A binder for this site on L-fucose mutarotase, from jawed vertebrates, faces a mixed surface. A helix presents leucine, isoleucine and proline beside charged glutamate and lysine, with loops and a strand nearby. The problem is to cover the nonpolar groups without stripping water from charges that are then left with no partner.

Target sequence: MVVLKGIPALLSPELLYALARMGHGDTIVLADMNFPTSSICKCGPEEIRADGLGIPQLLEAVLKLLPLDTYVESPSPLEKIERFEFYQQAKKAFAIVATGETALYGNLILKKGVLAPEALF

The starting binder is a nanobody: EVQLVESGGGLVRAGGSLRLSCAASLRILRYLDYVVGWFRQDPGKEREFVAAINTKDGSTSYPDSVKGRFTISKDNARNAVYLQMNNLKPEDTAVYYCAVRLLIFRGPDEYDYWGQGTQVTVSS

Co-folded model of the target and the binder:
């Protein structure tokens, strides 16, 4: 468990809750302003609002708390994906974070991994 | 918290050399492709591009004013980016800033993170 001290202020309670509930292998999407977040979230993912935040700063904050899948068989989930395939993967996400990011094609999918025992407090 | 820290600045005589380093404590750089740039600025003047390295493919870029004298490089073992400045001239006197641009989000003229700067002074 990650302690609340050292929690970046831009991480909303809703986002923190989602990050904590995600299991190993669950994904979360950081979506730019043009992404159809509300429509896709009707299909299953939780919709989380982060309006007015950029993805780079939000991602840095999330990475302080969220371990990404780092074991040898699984490459990092921070990969560019064809638009069609991205939408298909987004429908399977645990949550989609709607941001104020203005970059075209700036959307990212993050896959939760595990912490190695040495990284636990 | 400070995310980019420059070091290696100081006072040097014309013709001398300095090596600046840029240390980044950004987690995002482990996962996204990025460019490290060096810029310099005198008070009251516009910030001037000095060097860039694309850490994905190793390509570098320099303006004519420093080409042949300055070299940007990345040391993967130390996870650091350096600006080697040789044959320094009084006009190279400035505050030098390192900056990071995330390729997925930004074009060549827009940097996402900036350091606080380090002073370089070249005396005659």
């Amino acid at each position: 468990m990650v302690v609340l001290k050292g929690i970046p202020a831009l991480l909303s309670p809703e986002l923190l809750y989602a990050l904590a509930r995600m299991g190993h292998g669950d994904t979360i999407v950081l979506a730019d302003m043009n992404f159809p977040t509300s429509s896709i979230c009707k299909c299953g993912p939780e919709e989380i609002r982060a309006d007015g935040l950029g993805i780079p700063q939000l991602l840095e904050a999330v990475l302080k708390l969220l371990p990404l899948d780092t074991y040898v068989e699984s490459p990092s989930p921070l990969e560019k994906i064809e638009r069609f395939e991205f939408y298909q993967q987004a429908k399977k996400a645990f949550a989609i974070v709607a941001t104020g990011e203005t970059a075209l094609y700036g959307n990212l999918i993050l896959k939760k991994g595990v912490l190695a025992p040495e990284a636990l407090f | 918290e400070v995310q980019l820290v420059e070091s290696g600045g100081g006072l040097v005589r014309a013709g001398g050399s300095l090596r600046l380093s840029c240390a980044a404590s950004l987690r995002i750089l482990r996962y996204l492709d990025y460019v490290v740039g060096w810029f310099r600025q005198d008070p009251g003047k516009e910030r001037e591009f000095v060097a860039a390295i694309n850490t994905k493919d190793g390509s570098t870029s320099y303006p004519d004013s420093v080409k042949g004298r300055f070299t940007i490089s990345k040391d993967n073992a130390r996870n650091a980016v350096y600006l080697q400045m040789n044959n320094l001239k009084p006009e190279d006197t400035a505050v030098y800033y390192c900056a990071v641009r995330l390729l997925i989000f930004r074009g060549p003229d827009e940097y996402d993170y900036w350091g606080q700067g380090t002073q370089v002074t070249v005396s005659s």

Residues are numbered sequentially along each chain, not by an antibody scheme. All structures and binding changes here come from a computational model, not from experiment. Each variant is built on and compared with the working design, the best found up to that point.

## Variant 1: F105L

The binder's F105, in CDR3, lies against target I55, P56, E101, A103, G106 and L108. With leucine there, computed binding goes down sharply, and no reliable pose emerges. A broad, flat ring can probably span this patch in a way that a smaller, branched side chain cannot.

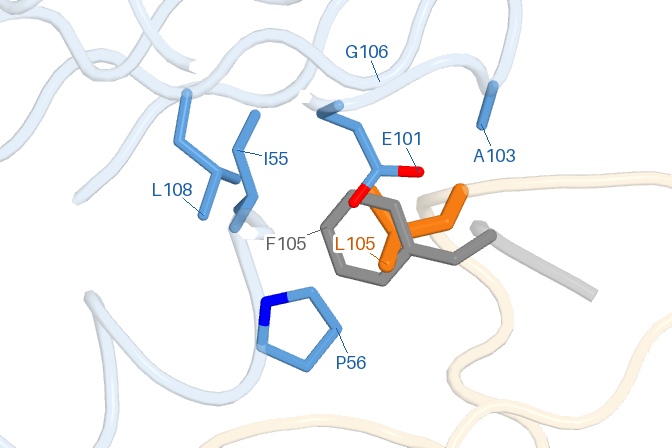
F105L beside target I55, P56, E101 and L108, with the old side chain gray, the new one orange and target residues blue. In every panel, a dashed line is a polar contact in that particular model; the text follows the consensus of the predictions, so the two can differ.

## Variant 2: R27P/I28L

In CDR1, R27 rests on target E60, L63 and K64 and forms a salt bridge with E60, while I28 touches target P56 and L59. Both make backbone hydrogen bonds to E60. The double replacement is expected to reduce affinity greatly, and the model cannot place the binder with confidence. Proline lacks an amide hydrogen and may disrupt the backbone bonding, though its effect is not isolated.

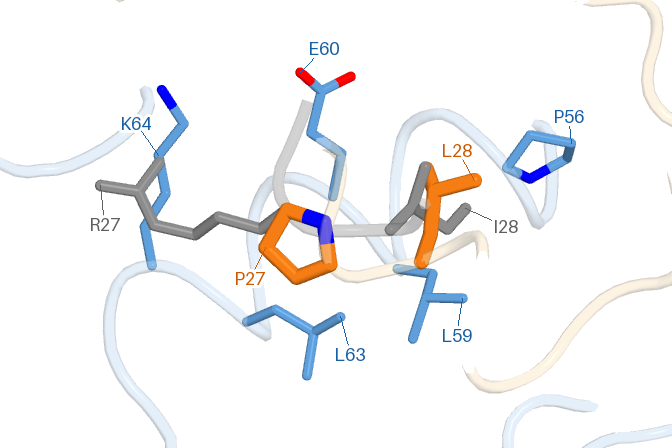
R27P/I28L with target P56, L59, E60, L63 and K64.

## Variant 3: I104L

I104 in CDR3 contacts target K80. Changing it to its isomer leucine makes computed binding go up, and this becomes the working design. L104 lies on target E73 and L108 instead, and the binder's Y31 gains packing and a backbone hydrogen bond with target Y71. Moving the branch away from the backbone plausibly brings the side chain within reach of L108.

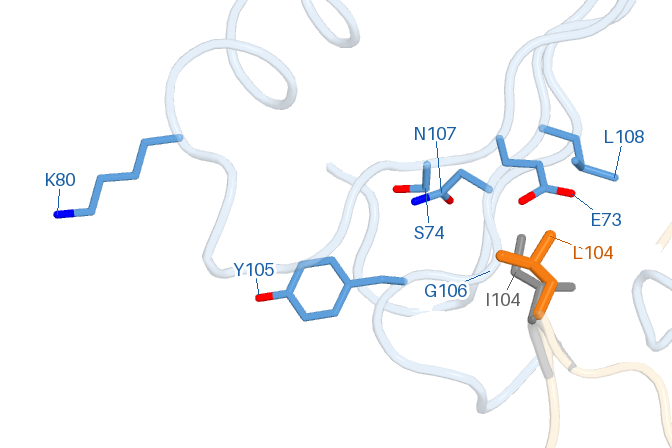
I104L with target E73, K80 and L108.

## Variant 4: I28R/L32F

I28 now touches target L59 and E60, and L32, also in CDR1, touches L59 as well. Predicted affinity falls steeply with these replacements, leaving no dependable pose. Either a charge beside the target's leucine or the added bulk of a ring could be responsible.

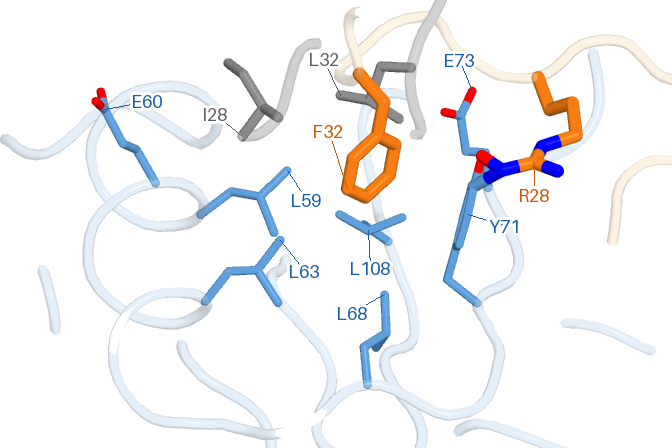
I28R/L32F with target L59, E60, Y71 and L108.

## Variant 5: L32V

Here L32, the neighbor of target L59, is shortened to valine on its own. Computed binding goes down by a wide margin, again without a trustworthy pose. Both side chains are nonpolar, so leucine's reach or shape is probably what counts.

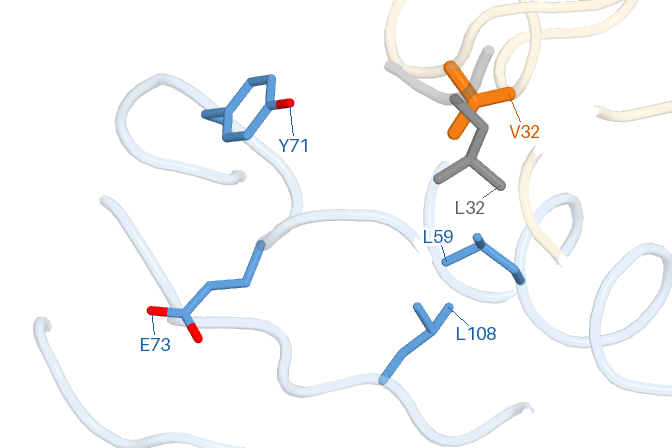
L32V with target L59, Y71, E73 and L108.

## Variant 6: R27I/L104V

This pair replaces R27, the salt-bridge partner of target E60, and L104, which covers target E73 and L108. Computed binding is essentially unchanged, so the working design stays. I27 keeps the backbone hydrogen bond and the packing along the helix, while V104 retains only E73. The salt bridge appears dispensable, although a gain at one position could mask a loss at the other.

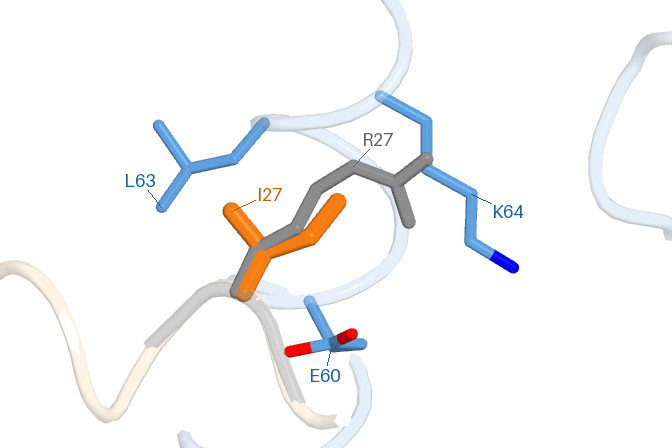
R27I with target E60, L63 and K64.

## Variant 7: I28L/R106E

I28 sits on target L59 and E60, and R106 in CDR3 pairs with target E101. A large reduction in affinity is expected from these replacements. L28 preserves the old contacts and adds target P56, but E106 only grazes the target, and the salt bridges of both position 106 and R27 disappear. Putting a negative charge near E101 is the likelier cause, though L28 may contribute.

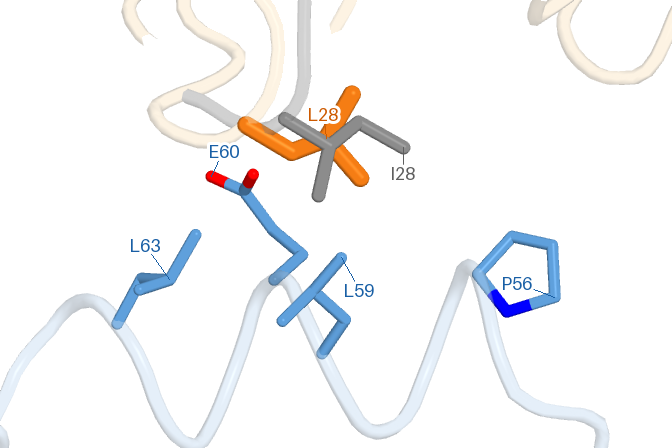
I28L with target P56, L59, E60 and L63.

## Variant 8: R27L/I28A

R27 pairs with target E60 but also brings its positive charge close to target K64, while I28 packs against L59 and E60 on the same helix. The new combination is expected to enhance affinity and becomes the working design. L27 lies on target L63 and K64, A28 still reaches L59, and both backbone hydrogen bonds survive. The binder's L32 also gains target L108. Relief of charge repulsion or a closer fit around alanine could explain the result, but neither replacement is tested alone.

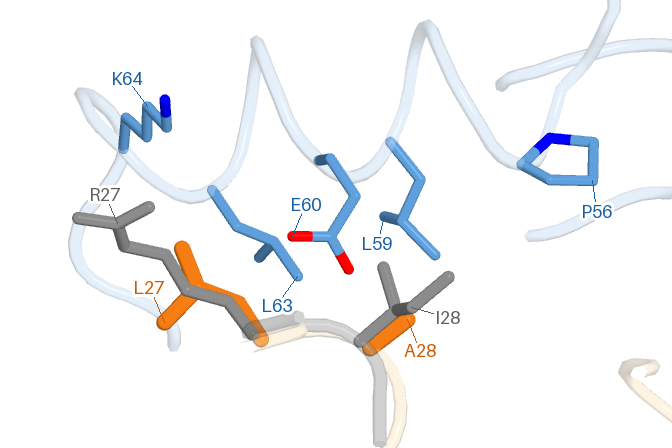
R27L/I28A with target L59, E60, L63 and K64.

## Variant 9: L104H

L104 now contacts target E73, G106 and L108. Histidine leaves computed binding about level and is not adopted. It keeps those contacts, adds target S74 and hydrogen-bonds to the backbone of target Y105, G106 and N107. The new bonds may only repay the cost of removing water from a polar ring.

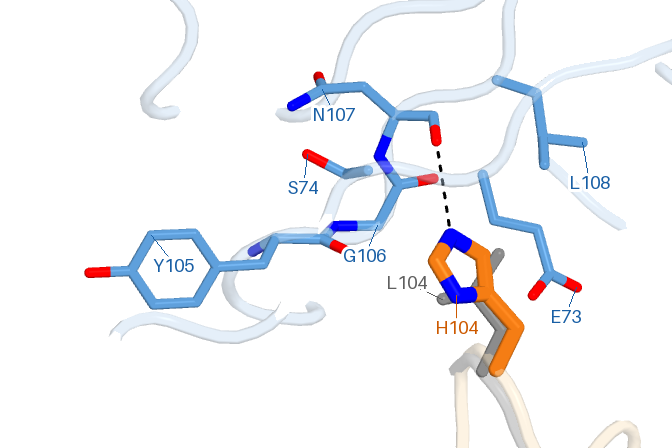
L104H with target E73, S74, Y105, G106, N107 and L108.

## Variant 10: L27R/L32V

L27 rests on target L63 and K64, and L32 on target Y71, E73 and L108. Computed binding goes far down with this pair. R27 makes the same contacts as leucine, without regaining its salt bridge. V32 holds only Y71, and the binder's F105 loses target I55. Given variant 5, the shortened side chain at 32 probably bears much of the cost.

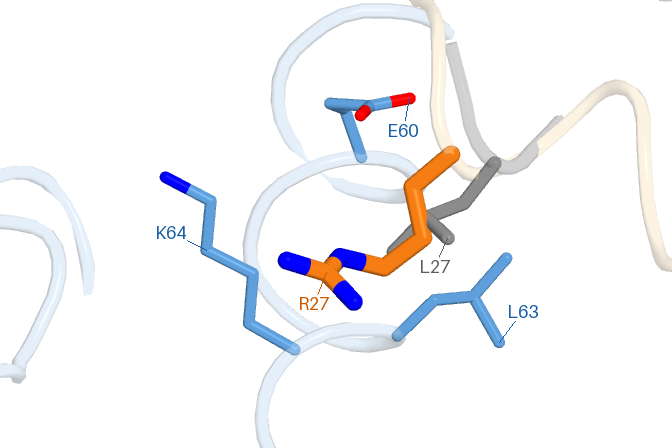
L27R with target E60, L63 and K64.

## Variant 11: L27R/L104S

Arginine again replaces L27 on the target helix, while serine replaces L104 against target E73, G106 and L108. The model predicts a severe loss of affinity. The contacts at 27 persist, but S104 merely brushes target Y105 and G106, and the binder's L32 loses target L108. Serine seems too small to fill this space, although arginine may share responsibility.

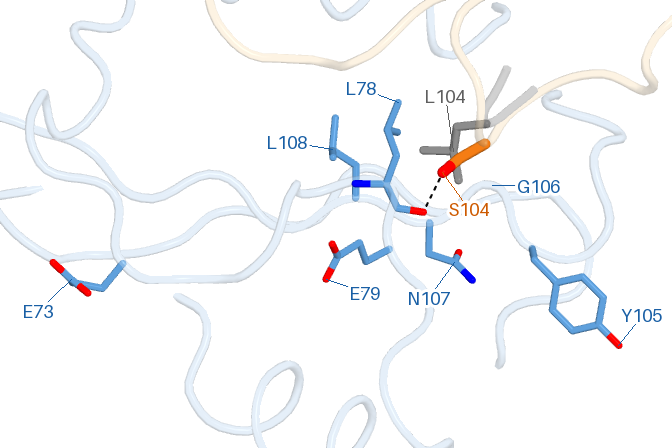
L104S with target E73, Y105, G106 and L108.

## Variant 12: Y113K

Y113 in CDR3 lies on target P56 and E60 and hydrogen-bonds to the backbone of P56. With lysine, computed binding hardly moves, and the working design is retained. K113 makes no lasting target contact, which suggests that tyrosine's interactions bring little net benefit.

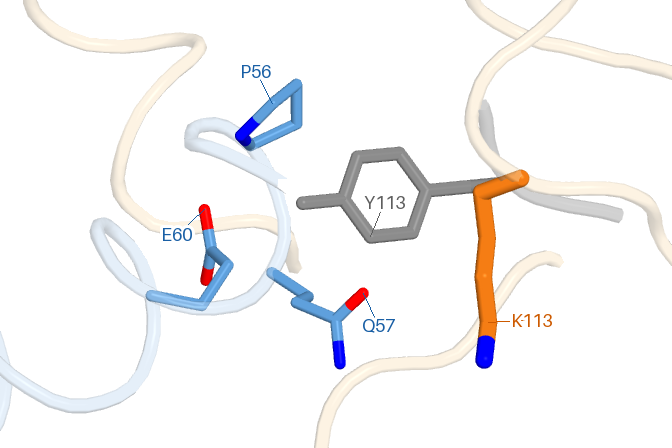
Y113K with target P56, Q57 and E60.

## Variant 13: Y31R

Y31 in CDR1 covers target L63, L68 and Y71 and makes a backbone hydrogen bond to Y71. Arginine is expected to reduce affinity substantially. The pose shifts as R31 bonds to the backbone of target L68 and D69, and the binder's L26 and L27 lose their hold on target E60. A charged group is probably a poor cover for this nonpolar patch.

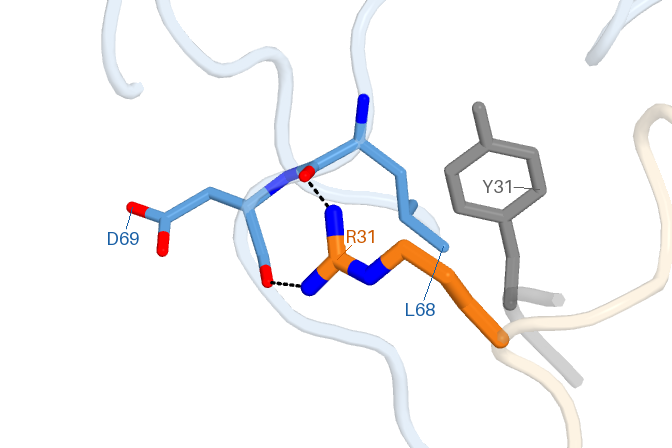
Y31R with target L68 and D69, the old binder laid onto the new pose.

## Variant 14: L27W

Tryptophan replaces L27, which packs against target L63 and K64. Computed binding drops a long way. W27 keeps K64 and the backbone bond to target E60 but loses L63. In the shifted pose, the binder's A28, L32 and F105 also lose contacts, suggesting that the large ring forces the binder out of position.

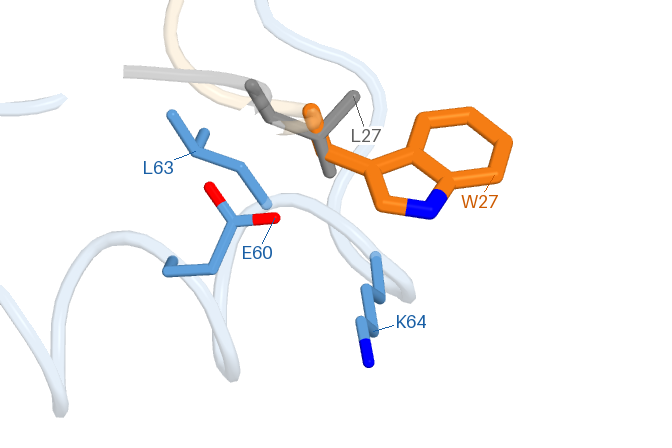
L27W with target E60, L63 and K64.

## Variant 15: Y31I

Isoleucine takes the place of Y31 against target L63, L68 and Y71. Affinity is expected to stay much the same, and the replacement is not carried forward. I31 keeps L68 and Y71, including the backbone bond, while the binder's L32 gains target L59. Set beside arginine, this suggests that nonpolar packing matters more here than an aromatic ring.

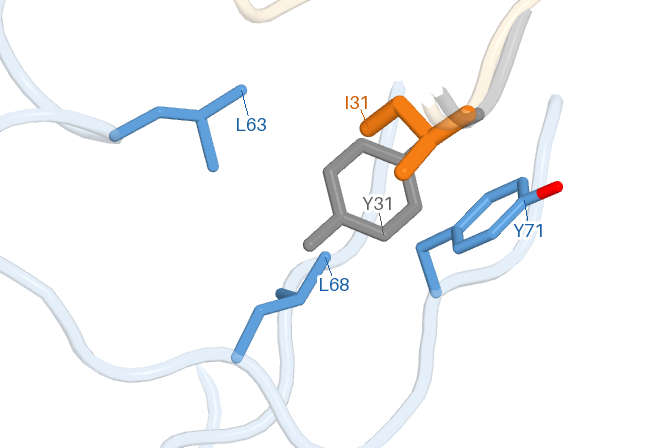
Y31I with target L63, L68 and Y71.

## Variant 16: Y113F

This replacement removes the hydroxyl from Y113, which touches target P56 and E60 and bonds to the P56 backbone. Computed binding goes up, giving a new working design. F113 lacks the hydrogen bond but packs on target P56, Q57 and E60, and the binder's L27 adds packing on E60. The hydroxyl may have cost as much as the ring gained, which would explain why lysine is neutral and the plain ring does better.

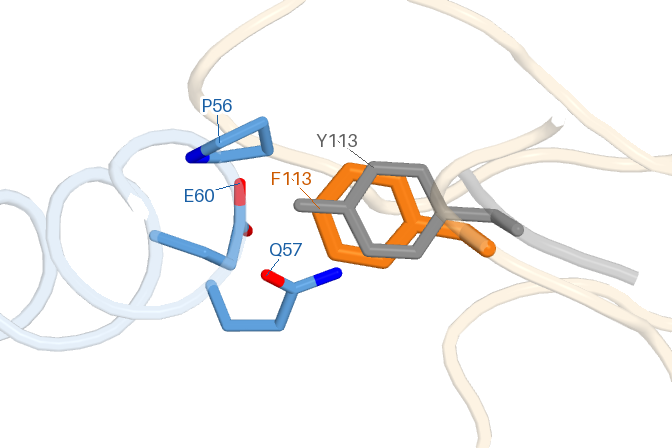
Y113F with target P56, Q57 and E60.

## Variant 17: K56R/L102F

The binder's K56 in CDR2 has no persistent target contact, while L102 in CDR3 rests on target P56. The pair makes no appreciable difference to computed binding and is set aside. R56 remains out of contact, and F102 only skims the proline, so the larger ring apparently finds no extra surface to cover.

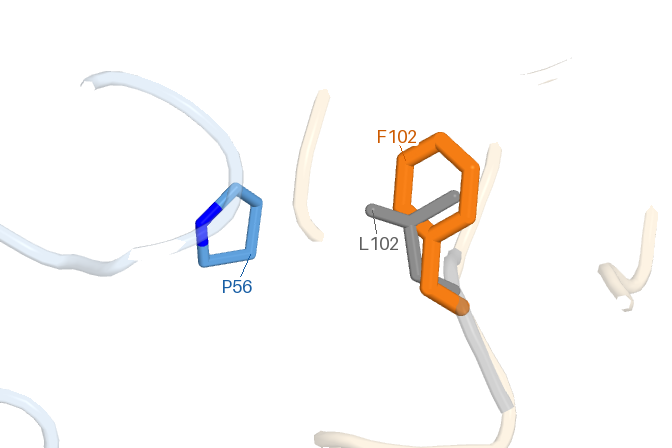
L102F with target P56.

## Variant 18: A28P

A28 touches target L59, and its backbone hydrogen-bonds to target E60. Proline is expected to reduce affinity drastically, and no convincing pose is found. Its ring removes the amide hydrogen and restricts the loop, either of which could undo the bond to E60.

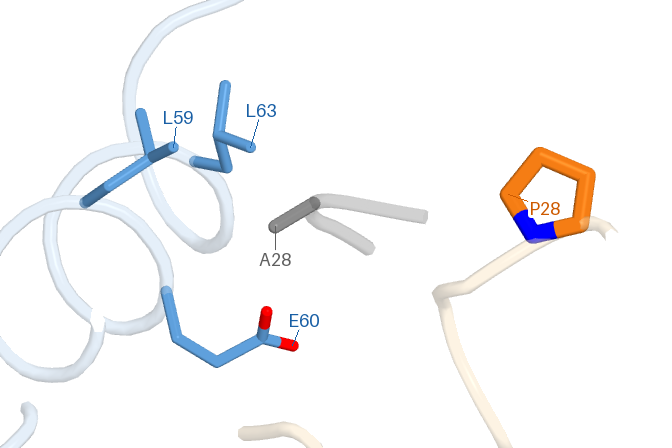
A28P laid onto the earlier design's pose, with target L59, E60 and L63.

## The final design

The best design overall is variant 16, which carries R27L/I28A/I104L/Y113F. Its computed binding is far above that of the starting nanobody, and its interface is modelled with confidence.

Final sequence: EVQLVESGGGLVRAGGSLRLSCAASLLALRYLDYVVGWFRQDPGKEREFVAAINTKDGSTSYPDSVKGRFTISKDNARNAVYLQMNNLKPEDTAVYYCAVRLLLFRGPDEYDFWGQGTQVTVSS

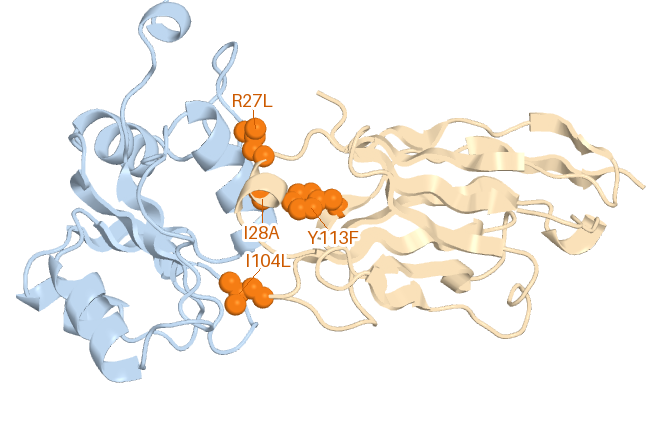
The final complex, with the target pale blue, the binder pale orange and the side chains that differ from the start as orange spheres.

## What this target wants

Along the target helix, the predictions favor backbone hydrogen bonds from binder positions 27 and 28 to target E60, with a medium aliphatic side chain at 27 and alanine at 28. Position 31 suits a nonpolar or aromatic group over target L63 and L68, and position 32 favors leucine, which reaches target L108.

In CDR3, the predictions favor phenylalanine at 105 across the patch around target I55, P56 and L108, and at 113 against target P56, Q57 and E60. Leucine suits 104, with histidine about equal, and arginine at 106 supplies a partner for target E101.

The predictions argue against leucine at 105, valine at 32, arginine at 31, tryptophan at 27 and proline at 28. Proline at 27, serine at 104, glutamate at 106 and the pairing of arginine at 28 with phenylalanine at 32 are also suspect, though each replacement appears only alongside another.